The target is an HTH merR-type domain-containing protein from Enterococcus.

Target sequence: MYKISEVSKMIGFSVPTLRYYEELGISAPAKNKSGYREYSEADVEWLRFIHRLKHTGMDLESIKKYSQLRSQGDQTIEKRMKLLATQRNRLLTEKRKIEQHLTFLEEKQKTYKEMLADRDR

Starting binder sequence: GNKSMTIKQMTDALRKQPEPDFFVGLLRRFLAARGLDIDKDLDVVLSDSEIEKFLSFADEMFEKKQAAEQ

The two are predicted to dock like this:
Amino acid sequence: MYKISEVSKMIGFSVPTLRYYEELGISAPAKNKSGYREYSEADVEWLRFIHRLKHTGMDLESIKKYSQLRSQGDQTIEKRMKLLATQRNRLLTEKRKIEQHLTFLEEKQKTYKEMLADRDR
Amino acid sequence: GNKSMTIKQMTDALRKQPEPDFFVGLLRRFLAARGLDIDKDLDVVLSDSEIEKFLSFADEMFEKKQAAEQ
């Protein structure tokens, strides 16, 4: 079992984020007899997954929907796959844009290398 | 759920958590960039999306602070 401050350091969510995600229903840690939050290993693994989803650029509304669907069990797997596919497609679009930029720079460098070879002949 | 908050509610929540001056300072900076004053615009409601944007900003800044203290 982990305290909220330990989870914050382990995962990289600040304590304000962890408490907000609890309010949204994204996480639901138990509380000990003193009223302090206790995160299980399963809670930590779930929050690591959420942290990775967020860092793909998935928006909060989609993360909330994913979390709600997961709590409903295996009957929602296809809906959850659709959310992941949507984010994957957004990332593929960004990748194509980056590749276009790299191609542009590489073509310009090739031109300058040819100019230098001609200059130094 | 949907968990929008007023600026006052957000500020009060941050003051009840570890490192309140740090996170309230980040909220002030975040709001100022959007033309809002943390001390005057108390009743302005922040949407879930805006709160998440702030928290993402704050997480990044907190992570950099921890790294610099290493």

All structures and binding effects described here are computed rather than measured.

## Round 1: Gln17 and Glu52

The first variant of the binder is p.Gln17Glu/p.Glu52Arg. Gln17, in a loop, rests against target Pro16 and Arg19. Glu52, in helix 3, hydrogen-bonds to target Tyr21, touches Leu60 and forms a salt bridge with Lys54.

After these mutations, the binder shows a large predicted loss in affinity, so the starting sequence remains the working design. No reliable bound arrangement emerges. Arg52 may repel target Lys54, but its effect cannot be separated from that of Glu17.

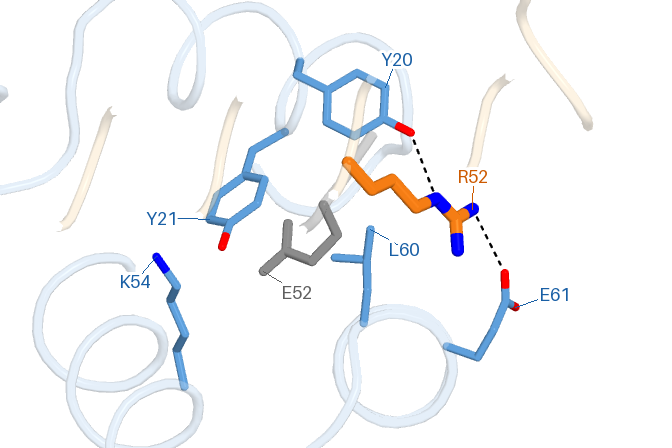
Binder p.Glu52Arg near target Tyr21, Lys54 and Leu60, with the old side chain gray, the new one orange and target residues blue. Each close-up shows one of several predicted models, with close polar atoms joined by dashes; the text follows the consensus of the predictions, so the two can differ.

## Round 2: Ala13

The mutation p.Ala13Phe enlarges a helix 1 side chain that has no stable contact with the target.

This variant is predicted to associate far more readily and becomes the working design. The new ring lies against target Pro16, Arg19 and Tyr20. Binder Gln17 trades packing for a hydrogen bond with Arg19, while binder Lys3 leaves target Glu23 and Leu24. Phenylalanine probably covers surface that alanine cannot reach: proline and tyrosine rings, like the stem of arginine, make good partners for an aromatic group.

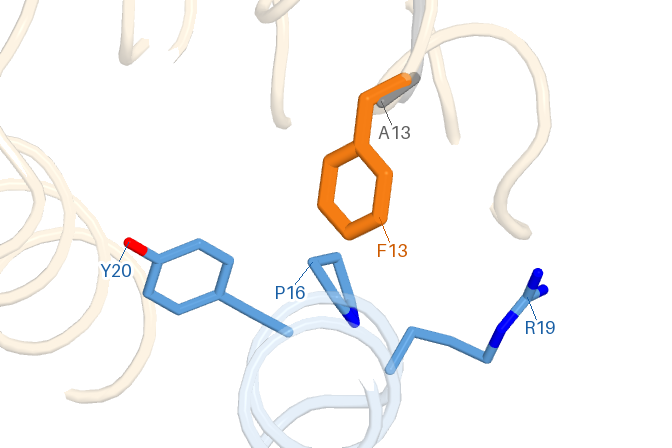
Binder p.Ala13Phe beside target Pro16, Arg19 and Tyr20.

## Round 3: Leu55 and Asp59

Both mutations in p.Leu55Thr/p.Asp59Ser fall in helix 3. Leu55 sits against target Pro16, Thr17 and Tyr20. Asp59 touches target Phe13 and Ser14, hydrogen-bonding to Thr17 and to the side chain and backbone of Ser14.

Predicted engagement of the target wanes sharply, and the pair is dropped. The variant cannot be placed with confidence. The shorter side chains plausibly sacrifice both nonpolar packing and hydrogen bonds, in unknown proportions.

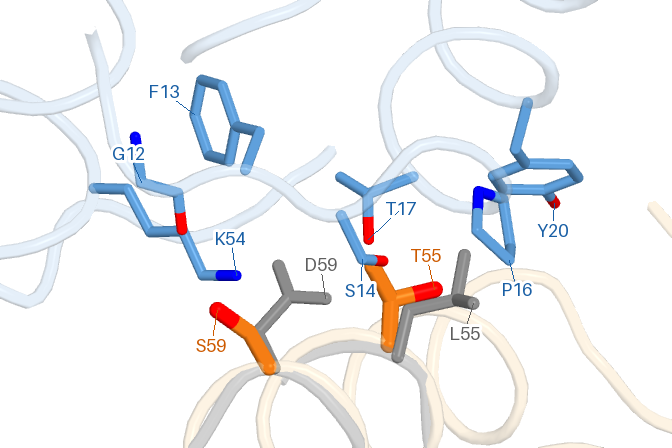
The p.Leu55Thr/p.Asp59Ser variant laid onto the working design's pose, near target Ser14, Pro16, Thr17 and Tyr20.

## Round 4: Phe13

With p.Phe13Leu, a branched aliphatic group replaces the binder ring that covers target Pro16, Arg19 and Tyr20.

Following this mutation, computed binding is greatly reduced, so phenylalanine stays. Leucine finds no lasting contact with the target. Being hydrophobic is apparently not enough here, and the position seems to need the reach and flat face of a ring.

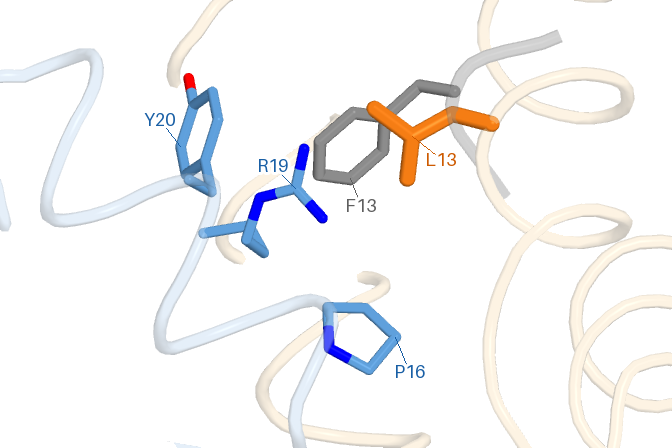
Binder p.Phe13Leu with target Pro16, Arg19 and Tyr20.

## Round 5: Phe23 and Ser49

Next comes p.Phe23Leu/p.Ser49Trp. Phe23, in helix 2, contacts target Ser14 and Pro16, whereas Ser49, in helix 3, only grazes target Leu60.

Under these mutations, predicted binding is worse, and neither is kept. Leu23 holds Pro16 but loses Ser14, and Trp49 still only skims Leu60. Binder Lys3 regains target Glu23, but binder Phe13, Leu14 and Leu55 lose target Tyr20, Pro16 and Thr17, respectively. The Phe23 ring may help seat the surrounding interface, though the tryptophan could also be responsible.

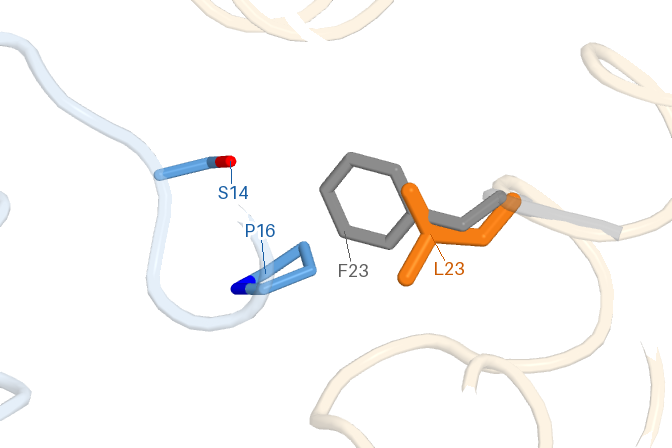
Binder p.Phe23Leu next to target Ser14 and Pro16.

## Round 6: Asn2 and Gln17

The pair p.Asn2Arg/p.Gln17Val alters loop residues. Asn2 hydrogen-bonds to target Lys64, while Gln17 touches target Pro16 and hydrogen-bonds to Arg19.

The binder is expected to lose a great deal of affinity, and the working design stands. There is no trustworthy model of the new contacts. Valine's side chain cannot hydrogen-bond, and arginine may bring positive charge close to Lys64, so either could contribute.

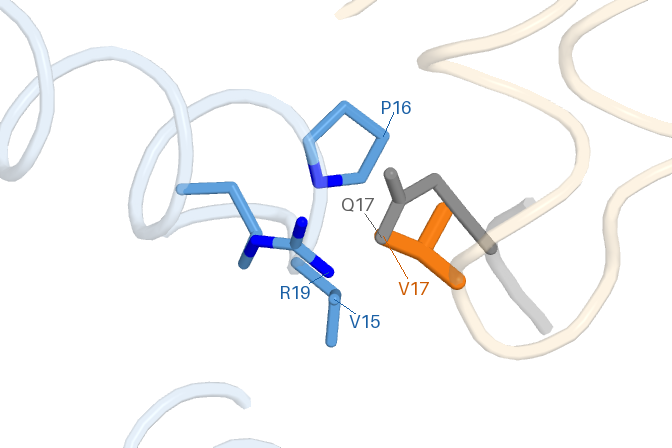
Binder p.Gln17Val near target Val15, Pro16 and Arg19.

## Round 7: Lys3 and Asp59

In p.Lys3Ile/p.Asp59Glu, the first mutation replaces a loop residue that leans on target Tyr20 and hydrogen-bonds to it through its own backbone. The second lengthens the acid bonded to target Ser14 and Thr17.

The variant is modelled to associate far less readily and is set aside. Ile3 preserves the Tyr20 contacts and adds target Leu24, although binder Gly1 loses its backbone bond to that leucine. Glu59 still touches target Phe13 and pairs with Lys54, but the bonds to Ser14 and Thr17 disappear. Their loss is the likelier cause, since an extra methylene can carry a carboxylate past its partners.

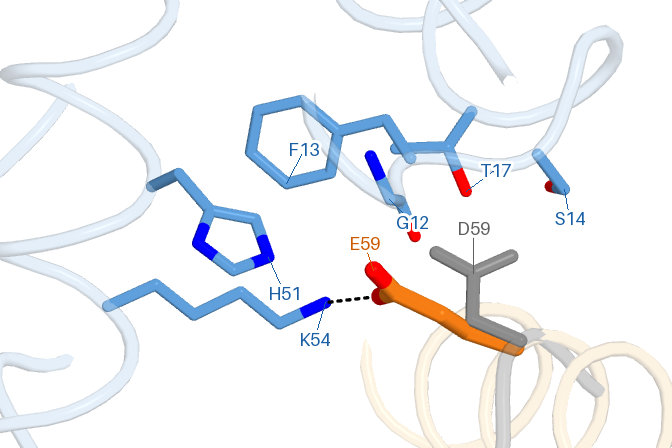
Binder p.Asp59Glu among target Phe13, Ser14, Thr17 and Lys54.

## Round 8: Pro18 and Asp48

This round makes p.Pro18Phe/p.Asp48Leu. Pro18, in a loop, meets target Val15. Asp48, in helix 3, touches target Leu60 and forms a salt bridge with Lys64, but lies near the like charge of Glu61.

Computed engagement falls steeply, and both mutations are discarded. Phe18 has no steady partner, while Leu48 contacts target Tyr20, Leu60 and Glu61. Binder Gly1, Asn2 and Glu52 lose hydrogen bonds to the target. Removing the rigid proline may unsettle its loop, but the blame cannot be assigned.

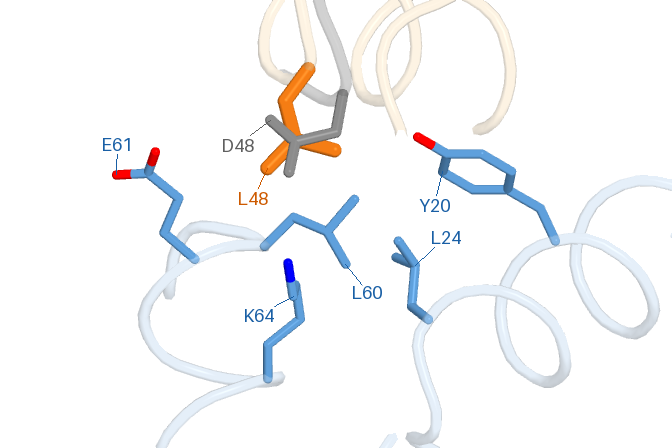
Binder p.Asp48Leu amid target Tyr20, Leu60, Glu61 and Lys64.

## Round 9: Phe62 and Gln66

The mutations p.Phe62Asp/p.Gln66Arg lie toward the end of helix 3, where neither original residue consistently reaches the target.

Following the change, predicted binding is enhanced, and both join the working design. Asp62 settles against target Ser14 and Arg66 against target Lys9. Some contacts lapse, including binder Gly1's backbone bond to target Leu24. The gain may come from extending the interface along the helix, as neither new residue forms a salt bridge with the target.

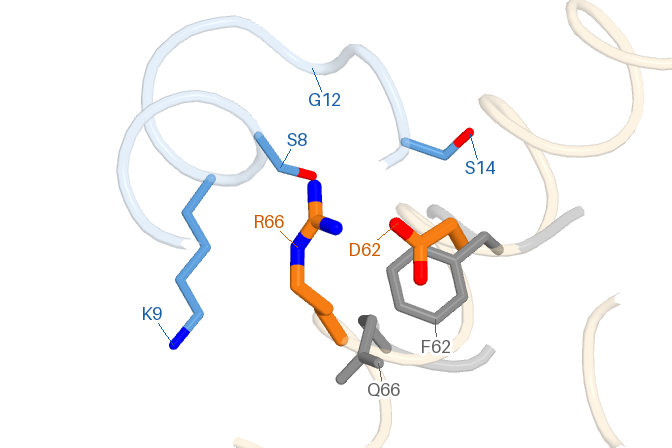
Binder p.Phe62Asp/p.Gln66Arg alongside target Ser8, Lys9, Gly12 and Ser14.

## Round 10: Phe13 and Ile51

The variant p.Phe13Ser/p.Ile51Glu puts polar groups in place of binder Phe13, which covers target Pro16, Arg19 and Tyr20, and Ile51, which meets Tyr20 from helix 3.

Under these mutations, modelled binding is far worse, so the working design is unchanged. Ser13 loses its hold and Glu51 scarcely reaches Tyr20. Binder Lys3 and Met5 also come away from that tyrosine, suggesting that the nonpolar groups around it support one another.

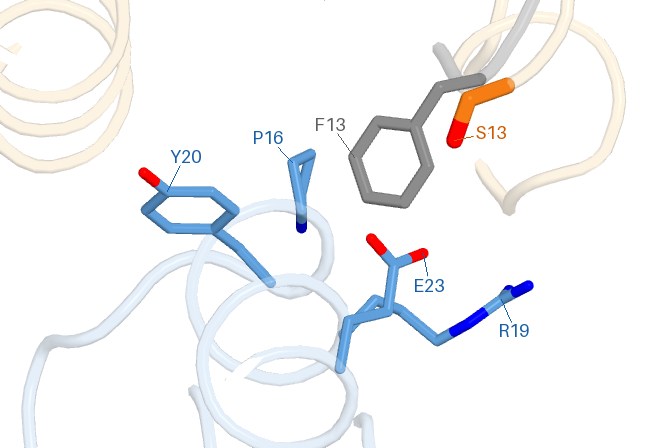
Binder p.Phe13Ser facing target Pro16, Arg19, Tyr20 and Glu23.

## Round 11: Leu55 to valine

On its own, p.Leu55Val shortens the side chain lying against target Pro16, Thr17 and Tyr20.

The binder shows a large computed loss in affinity, and leucine is retained. Val55 reaches only Thr17. Binder Lys3 separates from Tyr20, and binder Asp48 loses its salt bridge to target Lys64. Valine is probably too short to span this patch, and it also suits a helix less well.

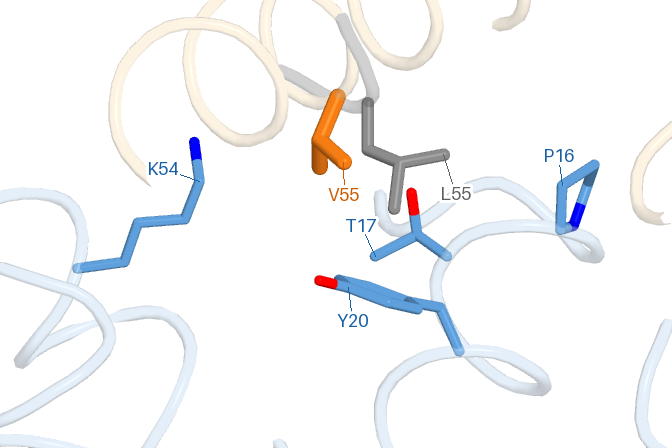
Binder p.Leu55Val with target Pro16, Thr17 and Tyr20.

## Round 12: Leu55 to serine

The mutation p.Leu55Ser offers the same patch of target Pro16, Thr17 and Tyr20 a small hydroxyl-bearing side chain.

This variant is predicted to associate far less readily and is not kept. Ser55 hydrogen-bonds to target Thr17 and Lys54, but leucine's packing is gone, as is the bridge from binder Asp48 to target Lys64. New hydrogen bonds often just replace bonds to water, which may be why these fail to compensate.

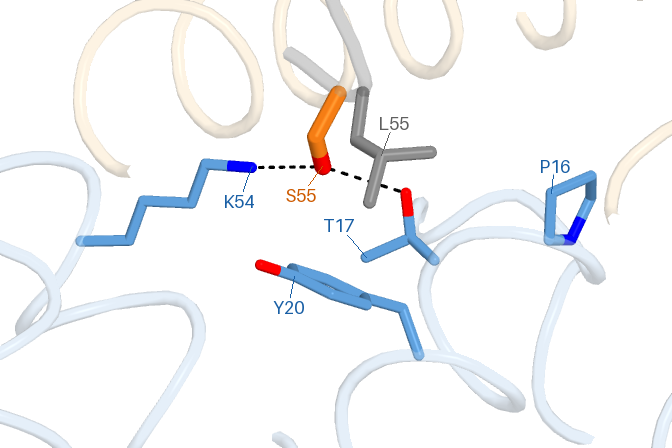
Binder p.Leu55Ser near target Pro16, Thr17, Tyr20 and Lys54.

## Round 13: Gln17 and Arg66

Here the change is p.Gln17Met/p.Arg66Gln. Gln17 lies along target Pro16 and Arg19, hydrogen-bonding to the latter, and Arg66 touches target Lys9.

Predicted engagement persists about unchanged, and the working design stays. Met17 gives up the hydrogen bond but spreads over target Val15, Pro16 and Arg19, while Gln66 merely brushes target Ser8 and Lys9. Packing may substitute for the bond, and Arg66 may matter little, unless opposing effects cancel.

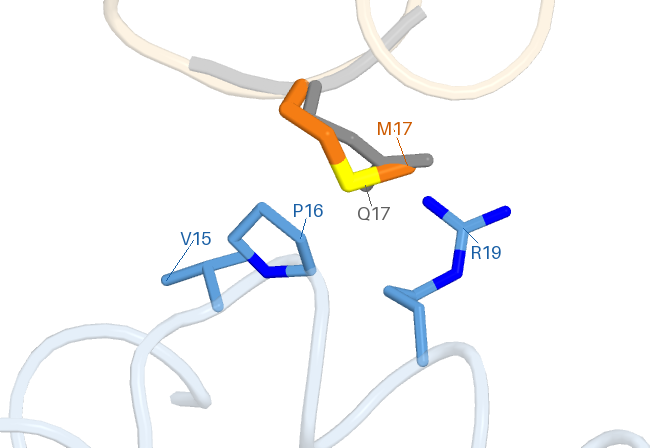
Binder p.Gln17Met beside target Val15, Pro16 and Arg19.

## Round 14: Asp48 and Glu52

The pair p.Asp48Ile/p.Glu52Asp changes acids a turn apart in helix 3. Asp48 pairs with target Lys64, while Glu52 pairs with target Lys54, hydrogen-bonds to Tyr21 and touches Leu60.

Following these mutations, computed binding improves, and both are carried forward. Ile48 exchanges the salt bridge for packing against target Leu24, Leu60 and Glu61. Asp52 keeps Lys54 and Leu60 but loses Tyr21. A likely benefit is that position 48 now covers nonpolar surface without placing an acid beside Glu61. That effect is not isolated, however, and a similar leucine was part of the unfavorable pair in round 8.

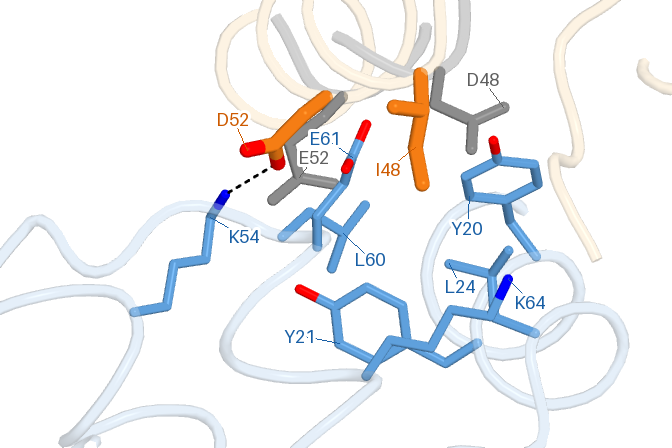
Binder p.Asp48Ile/p.Glu52Asp among target Tyr21, Leu24, Lys54, Leu60, Glu61 and Lys64.

## Round 15: Ile51

With p.Ile51Tyr, an aromatic ring replaces the isoleucine resting on target Tyr20.

Under this mutation, binding is expected to be far worse, so isoleucine remains. Tyr51 still contacts Tyr20, and the contacts do not explain the drop. The larger ring may simply fit the space poorly.

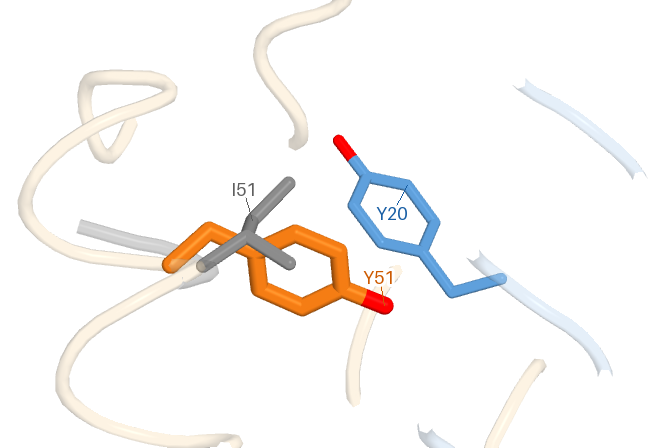
Binder p.Ile51Tyr next to target Tyr20.

## Round 16: Pro18 and Phe23

The variant p.Pro18Ile/p.Phe23Leu replaces the loop proline touching target Val15 and the helix 2 ring touching target Ser14 and Pro16.

The predicted loss in affinity is large, and neither mutation is adopted. Ile18 makes no stable contact, and Leu23 keeps only Pro16. Binder Leu14 loses Pro16, and binder Gln17 loses target Arg19. Both replacements of Pro18 forfeit Val15, consistent with proline shaping this loop, although neither is tested alone.

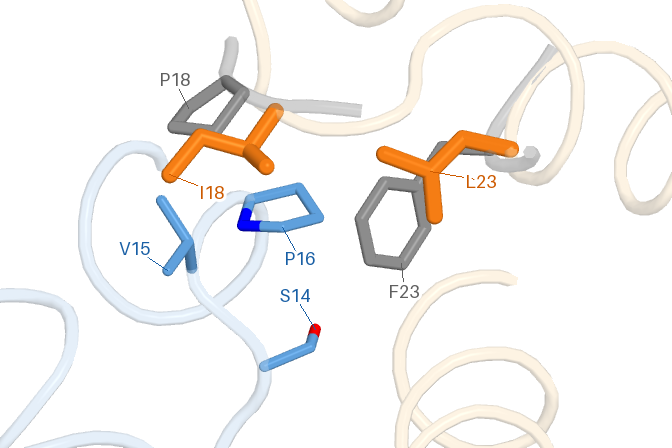
Binder p.Pro18Ile/p.Phe23Leu around target Ser14, Val15 and Pro16.

## Round 17: Gln17 and Phe57

In p.Gln17Met/p.Phe57Trp, the glutamine contacting target Pro16 and Arg19 changes together with a helix 3 residue that has no regular target partner.

The variant is modelled to associate about as readily as the working design, which is kept. Met17 again covers target Val15, Pro16 and Arg19, and Trp57 stays out of the interface. This supports the idea that position 17 can trade its hydrogen bond for broader packing.

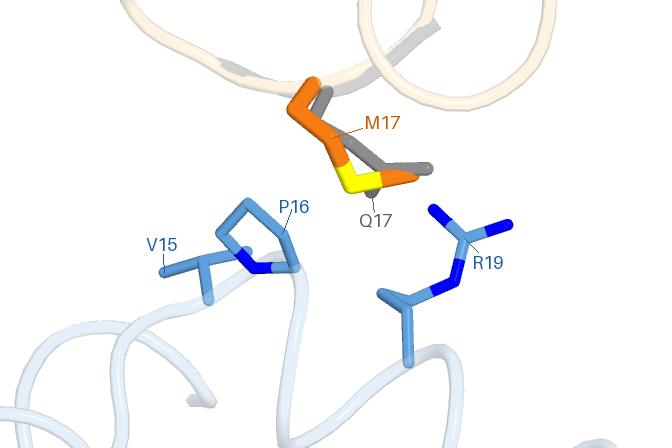
Binder p.Gln17Met with target Val15, Pro16 and Arg19.

## Round 18: Ile48 and Leu55

The mutations p.Ile48Met/p.Leu55Glu affect helix 3, where Ile48 contacts target Leu24, Leu60 and Glu61, and Leu55 contacts target Pro16, Thr17 and Tyr20.

Predicted engagement wanes, and the pair is dropped. Met48 loses Leu24 and Glu55 loses Pro16, each keeping its other partners. Glutamate's length preserves contact with Tyr20, which may explain why this setback is milder than those with valine or serine at position 55.

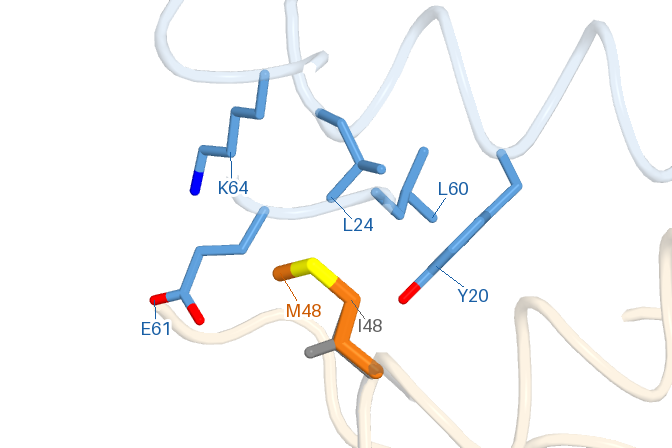
Binder p.Ile48Met near target Leu24, Leu60 and Glu61.

## The resulting design

The best design is that of round 14, which carries p.Ala13Phe/p.Asp48Ile/p.Glu52Asp/p.Phe62Asp/p.Gln66Arg and is predicted to bind far better than the start.

Final sequence: GNKSMTIKQMTDFLRKQPEPDFFVGLLRRFLAARGLDIDKDLDVVLSISEIDKFLSFADEMDEKKRAAEQ

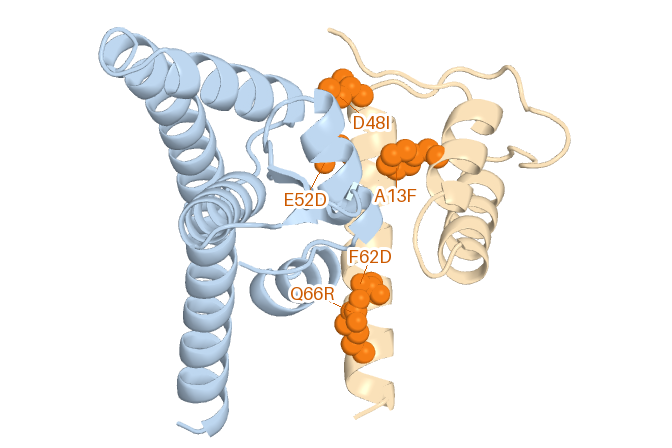
The whole final complex, with the target pale blue, the binder pale orange and side chains that differ from the start as orange spheres.

The predictions favor a closely fitted nonpolar cover over target Pro16 and Tyr20. The firmest evidence, from single mutations, supports an aromatic ring at binder position 13, isoleucine over tyrosine at 51 and leucine at 55. Paired mutations suggest keeping binder Pro18 and Phe23, along with the short Asp59 that hydrogen-bonds to target Ser14 and Thr17.

Around this core, the predictions favor binder Ile48 against target Leu24 and Leu60, combined with Asp52 facing target Lys54. They also favor binder Asp62 and Arg66 together, reaching target Ser14 and Lys9. Binder position 17 appears to accept either glutamine or methionine.

They argue against smaller or polar side chains at binder positions 13 and 55 and, less certainly, against charge at 51, positive charge at 52 or a longer acid at 59. Even conservative swaps deserve caution, because this target appears to select for length and shape as much as for chemical class.